Side-chain replacements in a nanobody against a TPR-containing zinc protease

The surface covered by the starting nanobody was a mostly helical face, with hydrophobic and aromatic patches, acidic side chains and a neighbouring loop. It belonged to a Zn-dependent protease with TPR repeats from Enterobacteriaceae, and the sequence used may represent a single domain.

Target: MGSNNYDLARKTLQPLLSADPQNAWYLDLATDIDLGQKKTADAINRLKNAREIRTNPVLQLNLANAYLQGGQAAEAAQILNRYTFSYKDDSNGWDSAGAG

Starting nanobody: QVKLQESGGGLVQPGGSLRLSCASSVPVSSFRQMGWYRQAPGKQRELVAGILNNGNTNYADSVKGRFTISRDDAKNTVFLQMNSLTTEDTAVYYCNAYFSSGGDIGVYWGQGTQVTVSS

Computed backbone of the complex, before any changes:
Amino acid sequence: MGSNNYDLARKTLQPLLSADPQNAWYLDLATDIDLGQKKTADAINRLKNAREIRTNPVLQLNLANAYLQGGQAAEAAQILNRYTFSYKDDSNGWDSAGAG
Amino acid sequence: QVKLQESGGGLVQPGGSLRLSCASSVPVSSFRQMGWYRQAPGKQRELVAGILNNGNTNYADSVKGRFTISRDDAKNTVFLQMNSLTTEDTAVYYCNAYFSSGGDIGVYWGQGTQVTVSS
């Protein structure tokens, strides 16, 4: 029942991501779609290969969430621990409103 | 049932400004993401600016410092302030929204508004 909405979302995303495969906004969408469909391994593989994965906190949180869905709690914890200590006021790849 | 309606496009000279509006038929705060995309003739549609439900923004490199996305939850509207326009900004601009909650998702597009930057 919900797979038609996921198919439509992927059809919308596909040309965007094909034209700009390292765009973090598109990677966020792709991850959310994958995790909603339980395609956890696809999400993990895509995020691990992302150019900005080391520096973009949104992508790091997405990877941690994908690891948690996949039962890889230790990997998720490593990311969440680094994120908590390292990225206060960080705007890597995303502008923070009013952060200054 | 979700409807997005763009307005504010038009003809403007290089160096000029325009403000685009995207009115939503549902609360804009309910979307995971909203954004502005553009498509010039013969080119792929591309993200211009996006805003997450927590207020964080993302901009294409080509528009950083010139364009500002903002959201007014009381008006159910997302805005794109476009300053220092150049002919390379000529395109149809589309409002987009992505809903995602509890396994339900939706992708919604407005019908687009033309922006033309010309001497």

All structures and effects came from computational prediction, and none was measured. Residues are numbered sequentially along each chain, without an antibody numbering scheme. Each mutant was made from and compared with the template, meaning the best design up to that point.

Mutant 1. The binder with N56R was a stronger predicted hit than the starting design. In CDR2, N56 had only grazed target D95, S96 and A97, whereas the arginine lay against target P57 and V58. The pose shifted, adding hydrogen bonds from binder R32 to target N62 and from binder Q33 to the backbone of target W25. Binder Y37 lost target Y26, and binder N58 lost target W94. The gain may have reflected arginine's longer reach or the new seating. This mutant became the template.

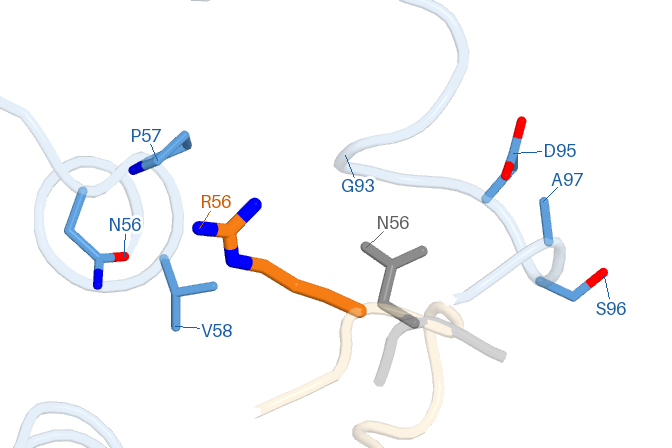
N56R near target P57, V58 and D95, with the old side chain gray, the new one orange and target residues blue. Each close-up shows one of several predicted models, with close polar atoms joined by dashes; the text counts only contacts that most of the models share.

Mutant 2. The predicted effect of R32K+N58A on binding was strongly unfavorable. R32, in CDR1, had formed salt bridges with target D28 and D32 and a hydrogen bond with target N62, while N58, in CDR2, had rested on target W25. The mutant could not be placed reliably, and the pair alone did not show which replacement was responsible.

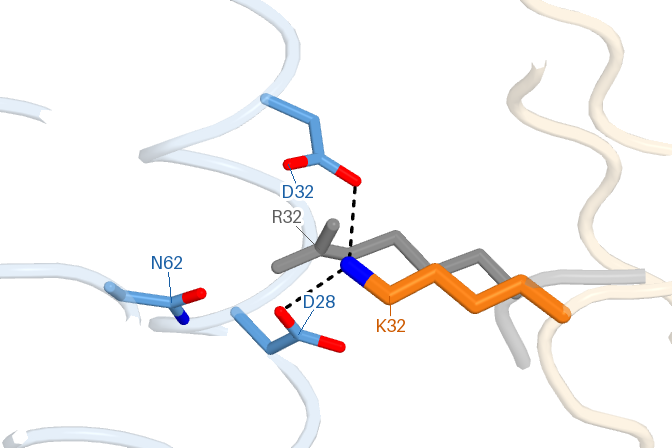
R32K with target D28, D32 and N62.

Mutant 3. Against the target, N54S+G103S made for an essentially unchanged binder in the prediction. The serine at CDR2 position 54 gave up a faint contact with target W94 and D95. In CDR3, G103 had hydrogen-bonded through its backbone to target Y6, which S103 merely brushed. Binder Y37 and N58 regained target Y26 and W94, respectively, perhaps offsetting these losses. The template was kept.

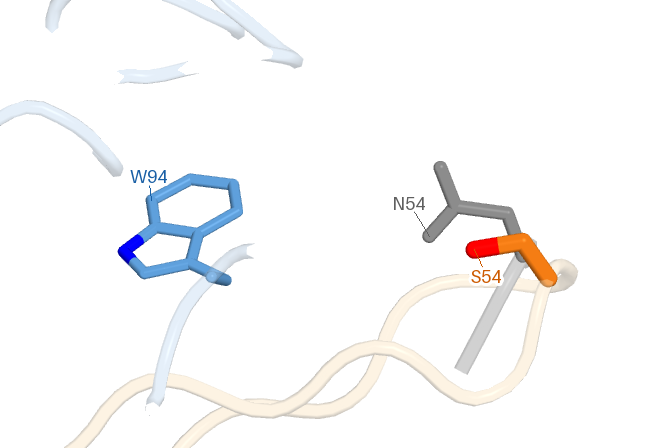
N54S with target W94.

Mutant 4. The binder with G50S+G55H was a much weaker predicted hit than the template. Both glycines were in CDR2, where G50 skimmed target W25 and G55 had no consistent partner. No dependable binding arrangement emerged. Glycine fits tight spaces and unusual backbone angles, so either replacement could have disturbed the loop.

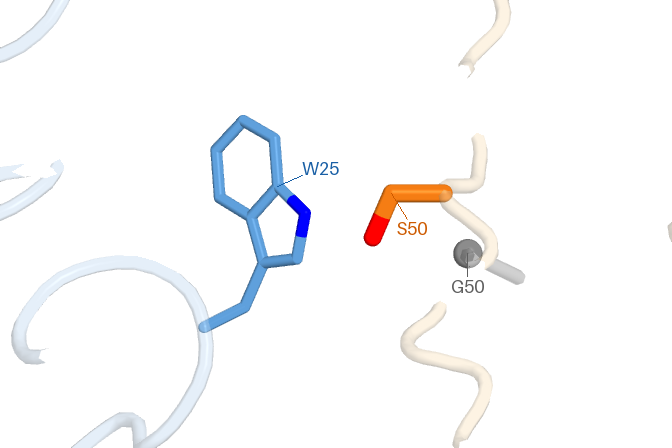
G50S with target W25.

Mutant 5. On its own, R32K had an unfavorable predicted effect. Lysine kept the salt bridge to target D28 but lost target D32 and N62. The pose shifted, and binder Q33 lost its hydrogen bonds to target W25 and D28, despite new packing on target L29, Y26 and W94. Positive charge was apparently not enough, probably because arginine's broad guanidinium group can span neighbouring carboxylates. The steeper fall of mutant 2 suggested that N58A had added harm there.

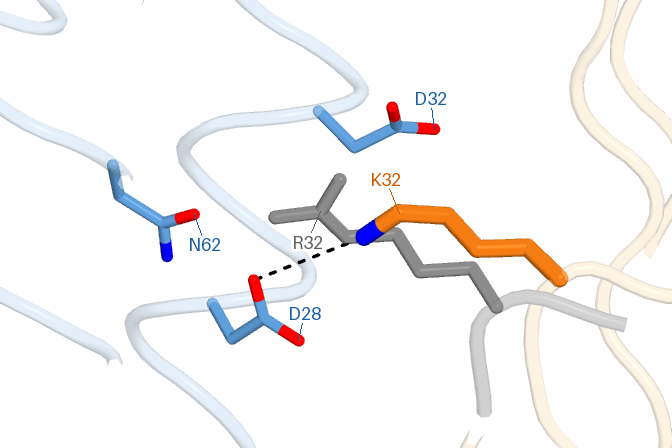
R32K as a single replacement, with target D28, D32 and N62.

Mutant 6. R56E+Y59W made for a worse predicted binder. Glutamate lost the contact that R56 had made with target P57 and V58, and CDR2 position 59 had no lasting target contact as either tyrosine or tryptophan. A negative charge may have been unwelcome near the target's acidic loop, although the tryptophan could also have contributed.

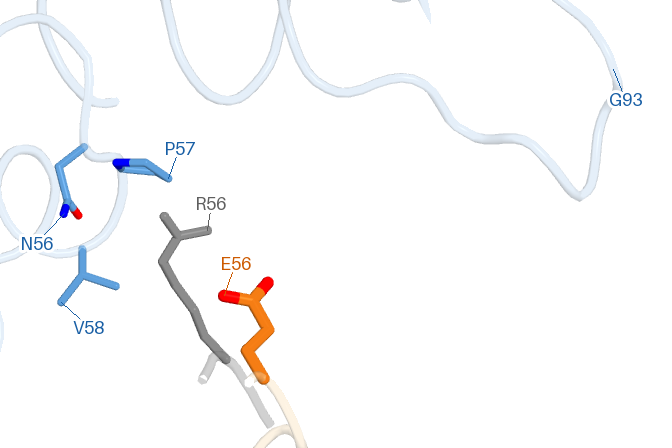
R56E with target N56, P57, V58 and G93.

Mutant 7. The binder with R32H was a far weaker predicted hit. No trustworthy pose remained to replace arginine's links to target D28, D32 and N62. Histidine is shorter and mostly uncharged at neutral pH, which plausibly explained why it fared worse than lysine.

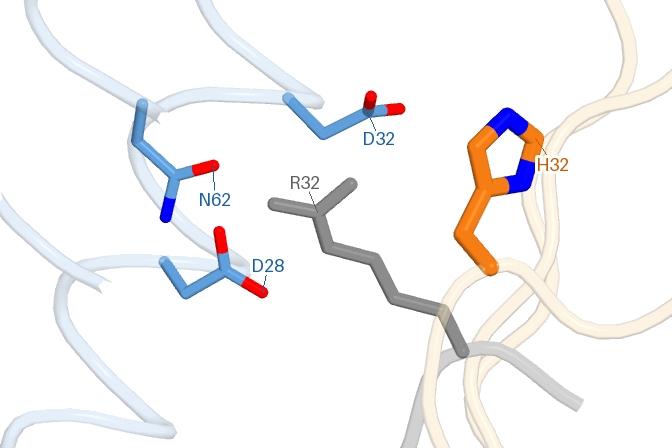
R32H with target D28, D32 and N62.

Mutant 8. The computed effect of G55P+Y98R was strongly unfavorable. Y98, in CDR3, had lain against target L29 and D32 and hydrogen-bonded to the latter, while G55 had no regular contact. The mutant's placement was uncertain. Arginine might have complemented the aspartate, but it removed an aromatic ring from beside the leucine, and proline might separately have strained CDR2.

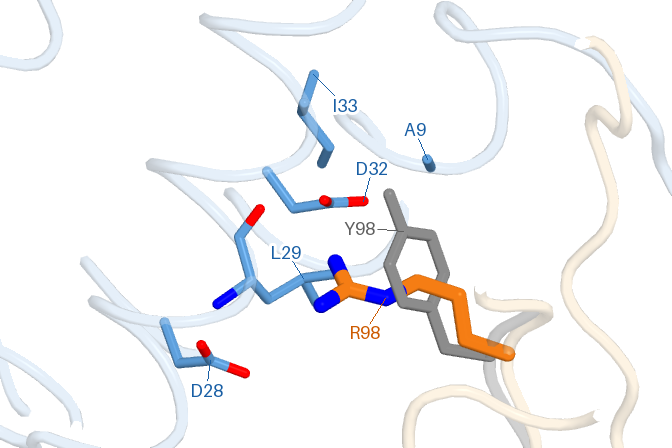
Y98R laid onto the template's pose, with target L29, D32 and I33.

Mutant 9. Against the target, Q33T+I105L made for a much worse predicted binder. Q33, in CDR1, had rested on target W25 and hydrogen-bonded to W25 and D28. I105, in CDR3, had covered target N5 and Y6. No convincing complex resulted. Threonine may have been too short to reproduce glutamine's bonds, but the leucine's share of the effect was unresolved.

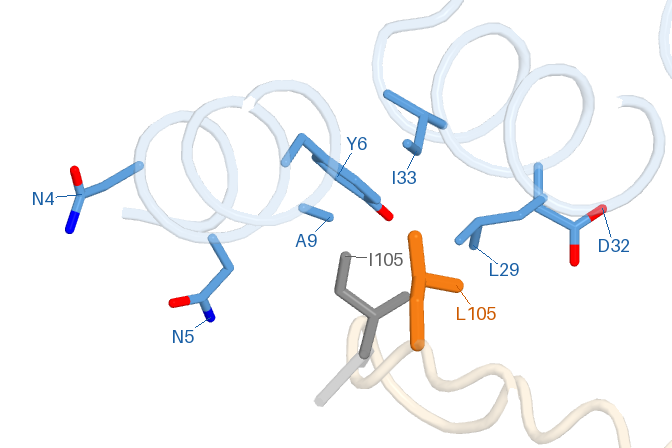
I105L with target N5, Y6 and A9.

Mutant 10. The binder with G106Q was a much weaker predicted hit. This CDR3 glycine had made no persistent target contact, yet the mutant had no reliable pose. The contacts did not explain the loss, though the loop may have needed glycine's backbone freedom.

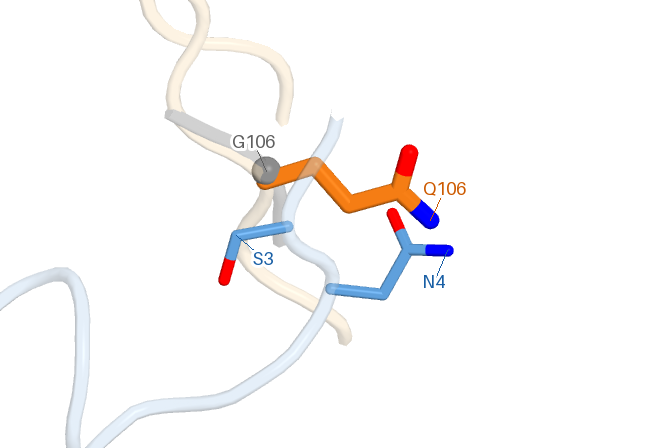
G106Q laid onto the template's pose, with target S3 and N4.

Mutant 11. The predicted effect of G50R was strongly unfavorable. G50 had sat just within reach of target W25, and with arginine the binder could not be positioned with confidence. A long, charged side chain probably crowded the space occupied by the indole ring.

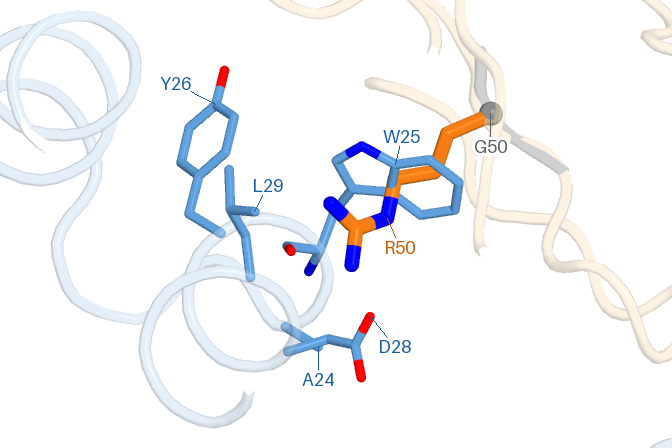
G50R laid onto the template's pose, with target W25, Y26, D28 and L29.

Mutant 12. G50L made for a far worse predicted binder. Leucine might seem a natural partner for target W25, but the glycine's light contact again gave way to an uncertain complex. With the arginine result, this pointed to lack of room, whatever the side chain's polarity.

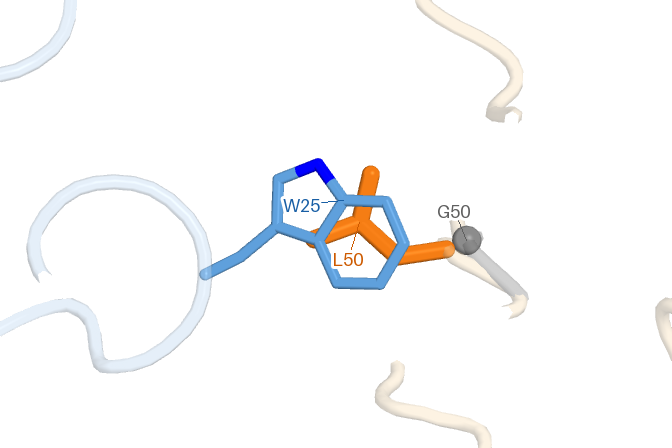
G50L laid onto the template's pose, with target W25.

Mutant 13. The binder with T57A was a much weaker predicted hit. Neither threonine nor alanine at this CDR2 position touched the target consistently, so the contacts offered no explanation. The β-branched threonine may have supported the local backbone shape.

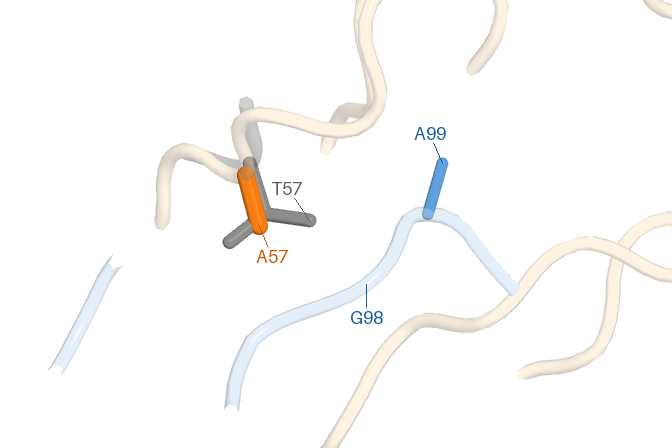
T57A with target G98 and A99.

Mutant 14. The computed effect of Q33A was strongly unfavorable. Alanine removed the amide available for bonding to target W25 and D28, and no dependable pose was found. This suggested that the position needed glutamine's reach and polar tip, consistent with the threonine in mutant 9.

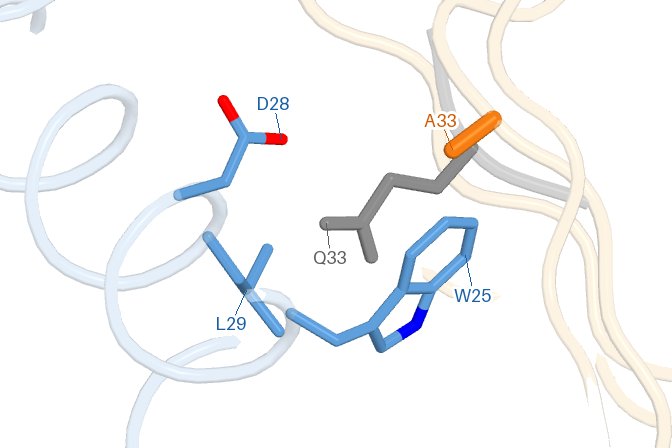
Q33A laid onto the template's pose, with target W25, D28 and L29.

Mutant 15. Against the target, I105A+V107F made for a better predicted binder. In CDR3, V107 had contacted only target A9, whereas phenylalanine reached A9, T12 and L29. A105 kept target Y6 but released N5, which gained a hydrogen bond from binder D104. As the pose shifted, binder Q33 met target L29 and binder Y37 met target Y26, while the hydrogen bonds of binder R32 to target N62, Q33 to the target W25 backbone, and G103 to target Y6 disappeared. The ring plausibly filled a hydrophobic patch between helices, though neither replacement was tested alone. Both entered the template.

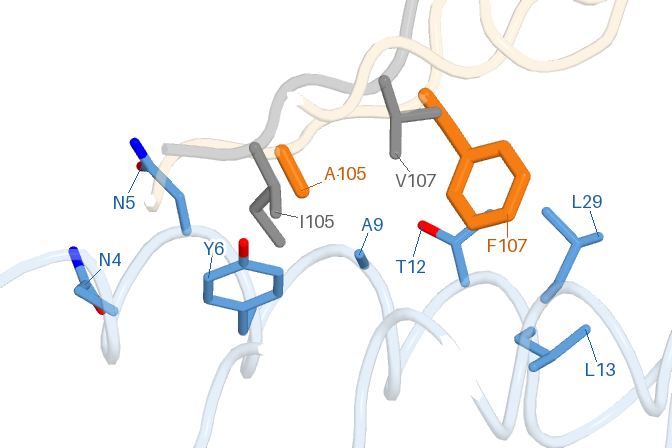
V107F and I105A with target N5, Y6, A9, T12 and L29.

Mutant 16. The binder with L52A+N58K was a stronger predicted hit. Both original CDR2 residues had rested on target W25. A52 only grazed target W25 and W94, but K58 lay against both, as lysine's long aliphatic stem and charged tip can do with aromatic rings. Binder R56 gained target W94, binder T57 formed a backbone-to-backbone hydrogen bond with target D95, and framework Q44 reached target A19. The smaller residue and the longer one may together have let CDR2 settle against the target loop. Both were carried forward.

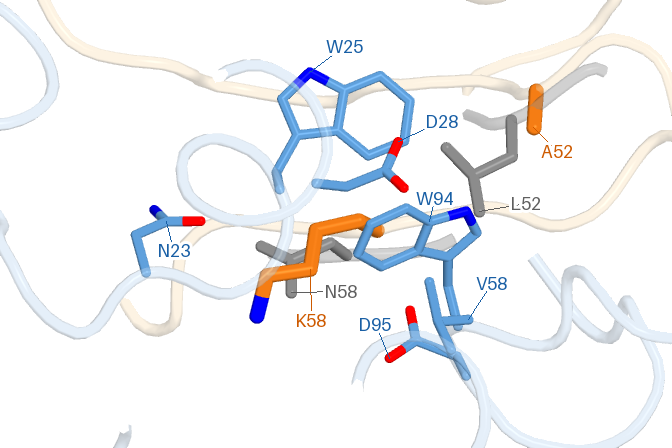
N58K and L52A with target W25, W94 and D95.

Mutant 17. The predicted effect of K58L+Y59H was unfavorable. Leucine retained target W25 but lost W94, and histidine lost the tyrosine's faint contact with target D95. Binder Q33 gained a hydrogen bond to target W25, but binder R56 lost a salt bridge to target D90, and framework Q44 and R45 left target A19 and L16. Leucine may have lacked the reach or charge to engage both tryptophans, although Y59H could have shared the responsibility.

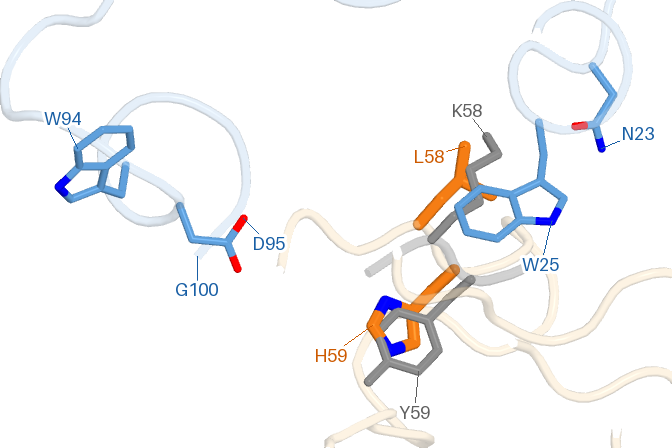
K58L and Y59H with target W25, W94 and D95.

Mutant 18. R56N+A105I, which restored two starting residues, made for a roughly unchanged predicted binder. Asparagine gave up the salt bridge to target D90 and only brushed target G93 and W94. Isoleucine covered target N5 as well as Y6. Binder Y37 gained a hydrogen bond to target W25, while binder D104 lost its backbone bond to target Y6. Either the effects cancelled or neither position mattered much in this setting. The template was kept.

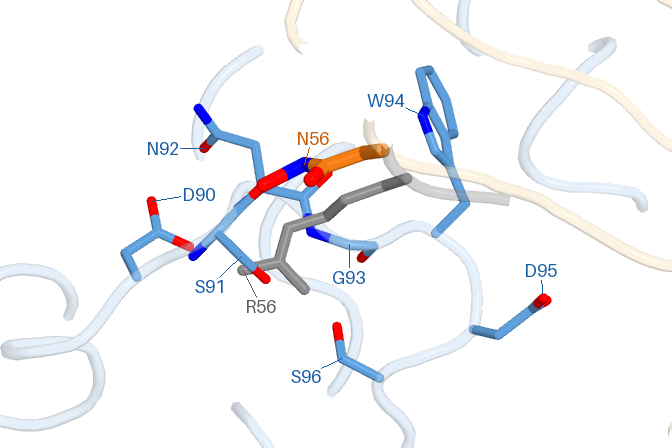
R56N with target D90, G93 and W94.

The best design overall was mutant 16, carrying L52A+N56R+N58K+I105A+V107F. It was predicted to bind far better than the starting nanobody, with a confidently modelled interface.

Final nanobody: QVKLQESGGGLVQPGGSLRLSCASSVPVSSFRQMGWYRQAPGKQRELVAGIANNGRTKYADSVKGRFTISRDDAKNTVFLQMNSLTTEDTAVYYCNAYFSSGGDAGFYWGQGTQVTVSS

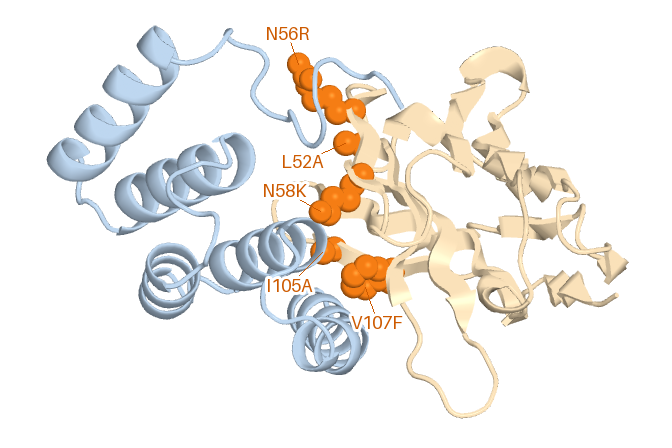
The final complex, with the target pale blue, the binder pale orange and the side chains that differ from the start as orange spheres.

On this target, the predictions favored a polar anchor flanked by hydrophobic packing. The anchor called for arginine at binder position 32, spanning target D28 and D32, and glutamine at 33, lying against target W25 and L29 and bonding to D28. Binder Y98 and S100 added hydrogen bonds to target D32. To one side, a large aromatic residue at 107, introduced with alanine at 105, covered target A9, T12, L13 and L29. To the other, lysine at 58, introduced with alanine at 52, engaged target W25 and W94. Arginine at 56 reached target D90, but its advantage appeared to depend on context. Framework Y37, R45, L47 and W109, never varied, covered target T12, L16, W25 and Y26.

The predictions argued against lysine or histidine at 32, a short side chain at 33, and bulk at 50, where glycine appeared to leave room for target W25. They also favored keeping binder G106 and T57, whose replacement was costly even though neither touched the target consistently when tested.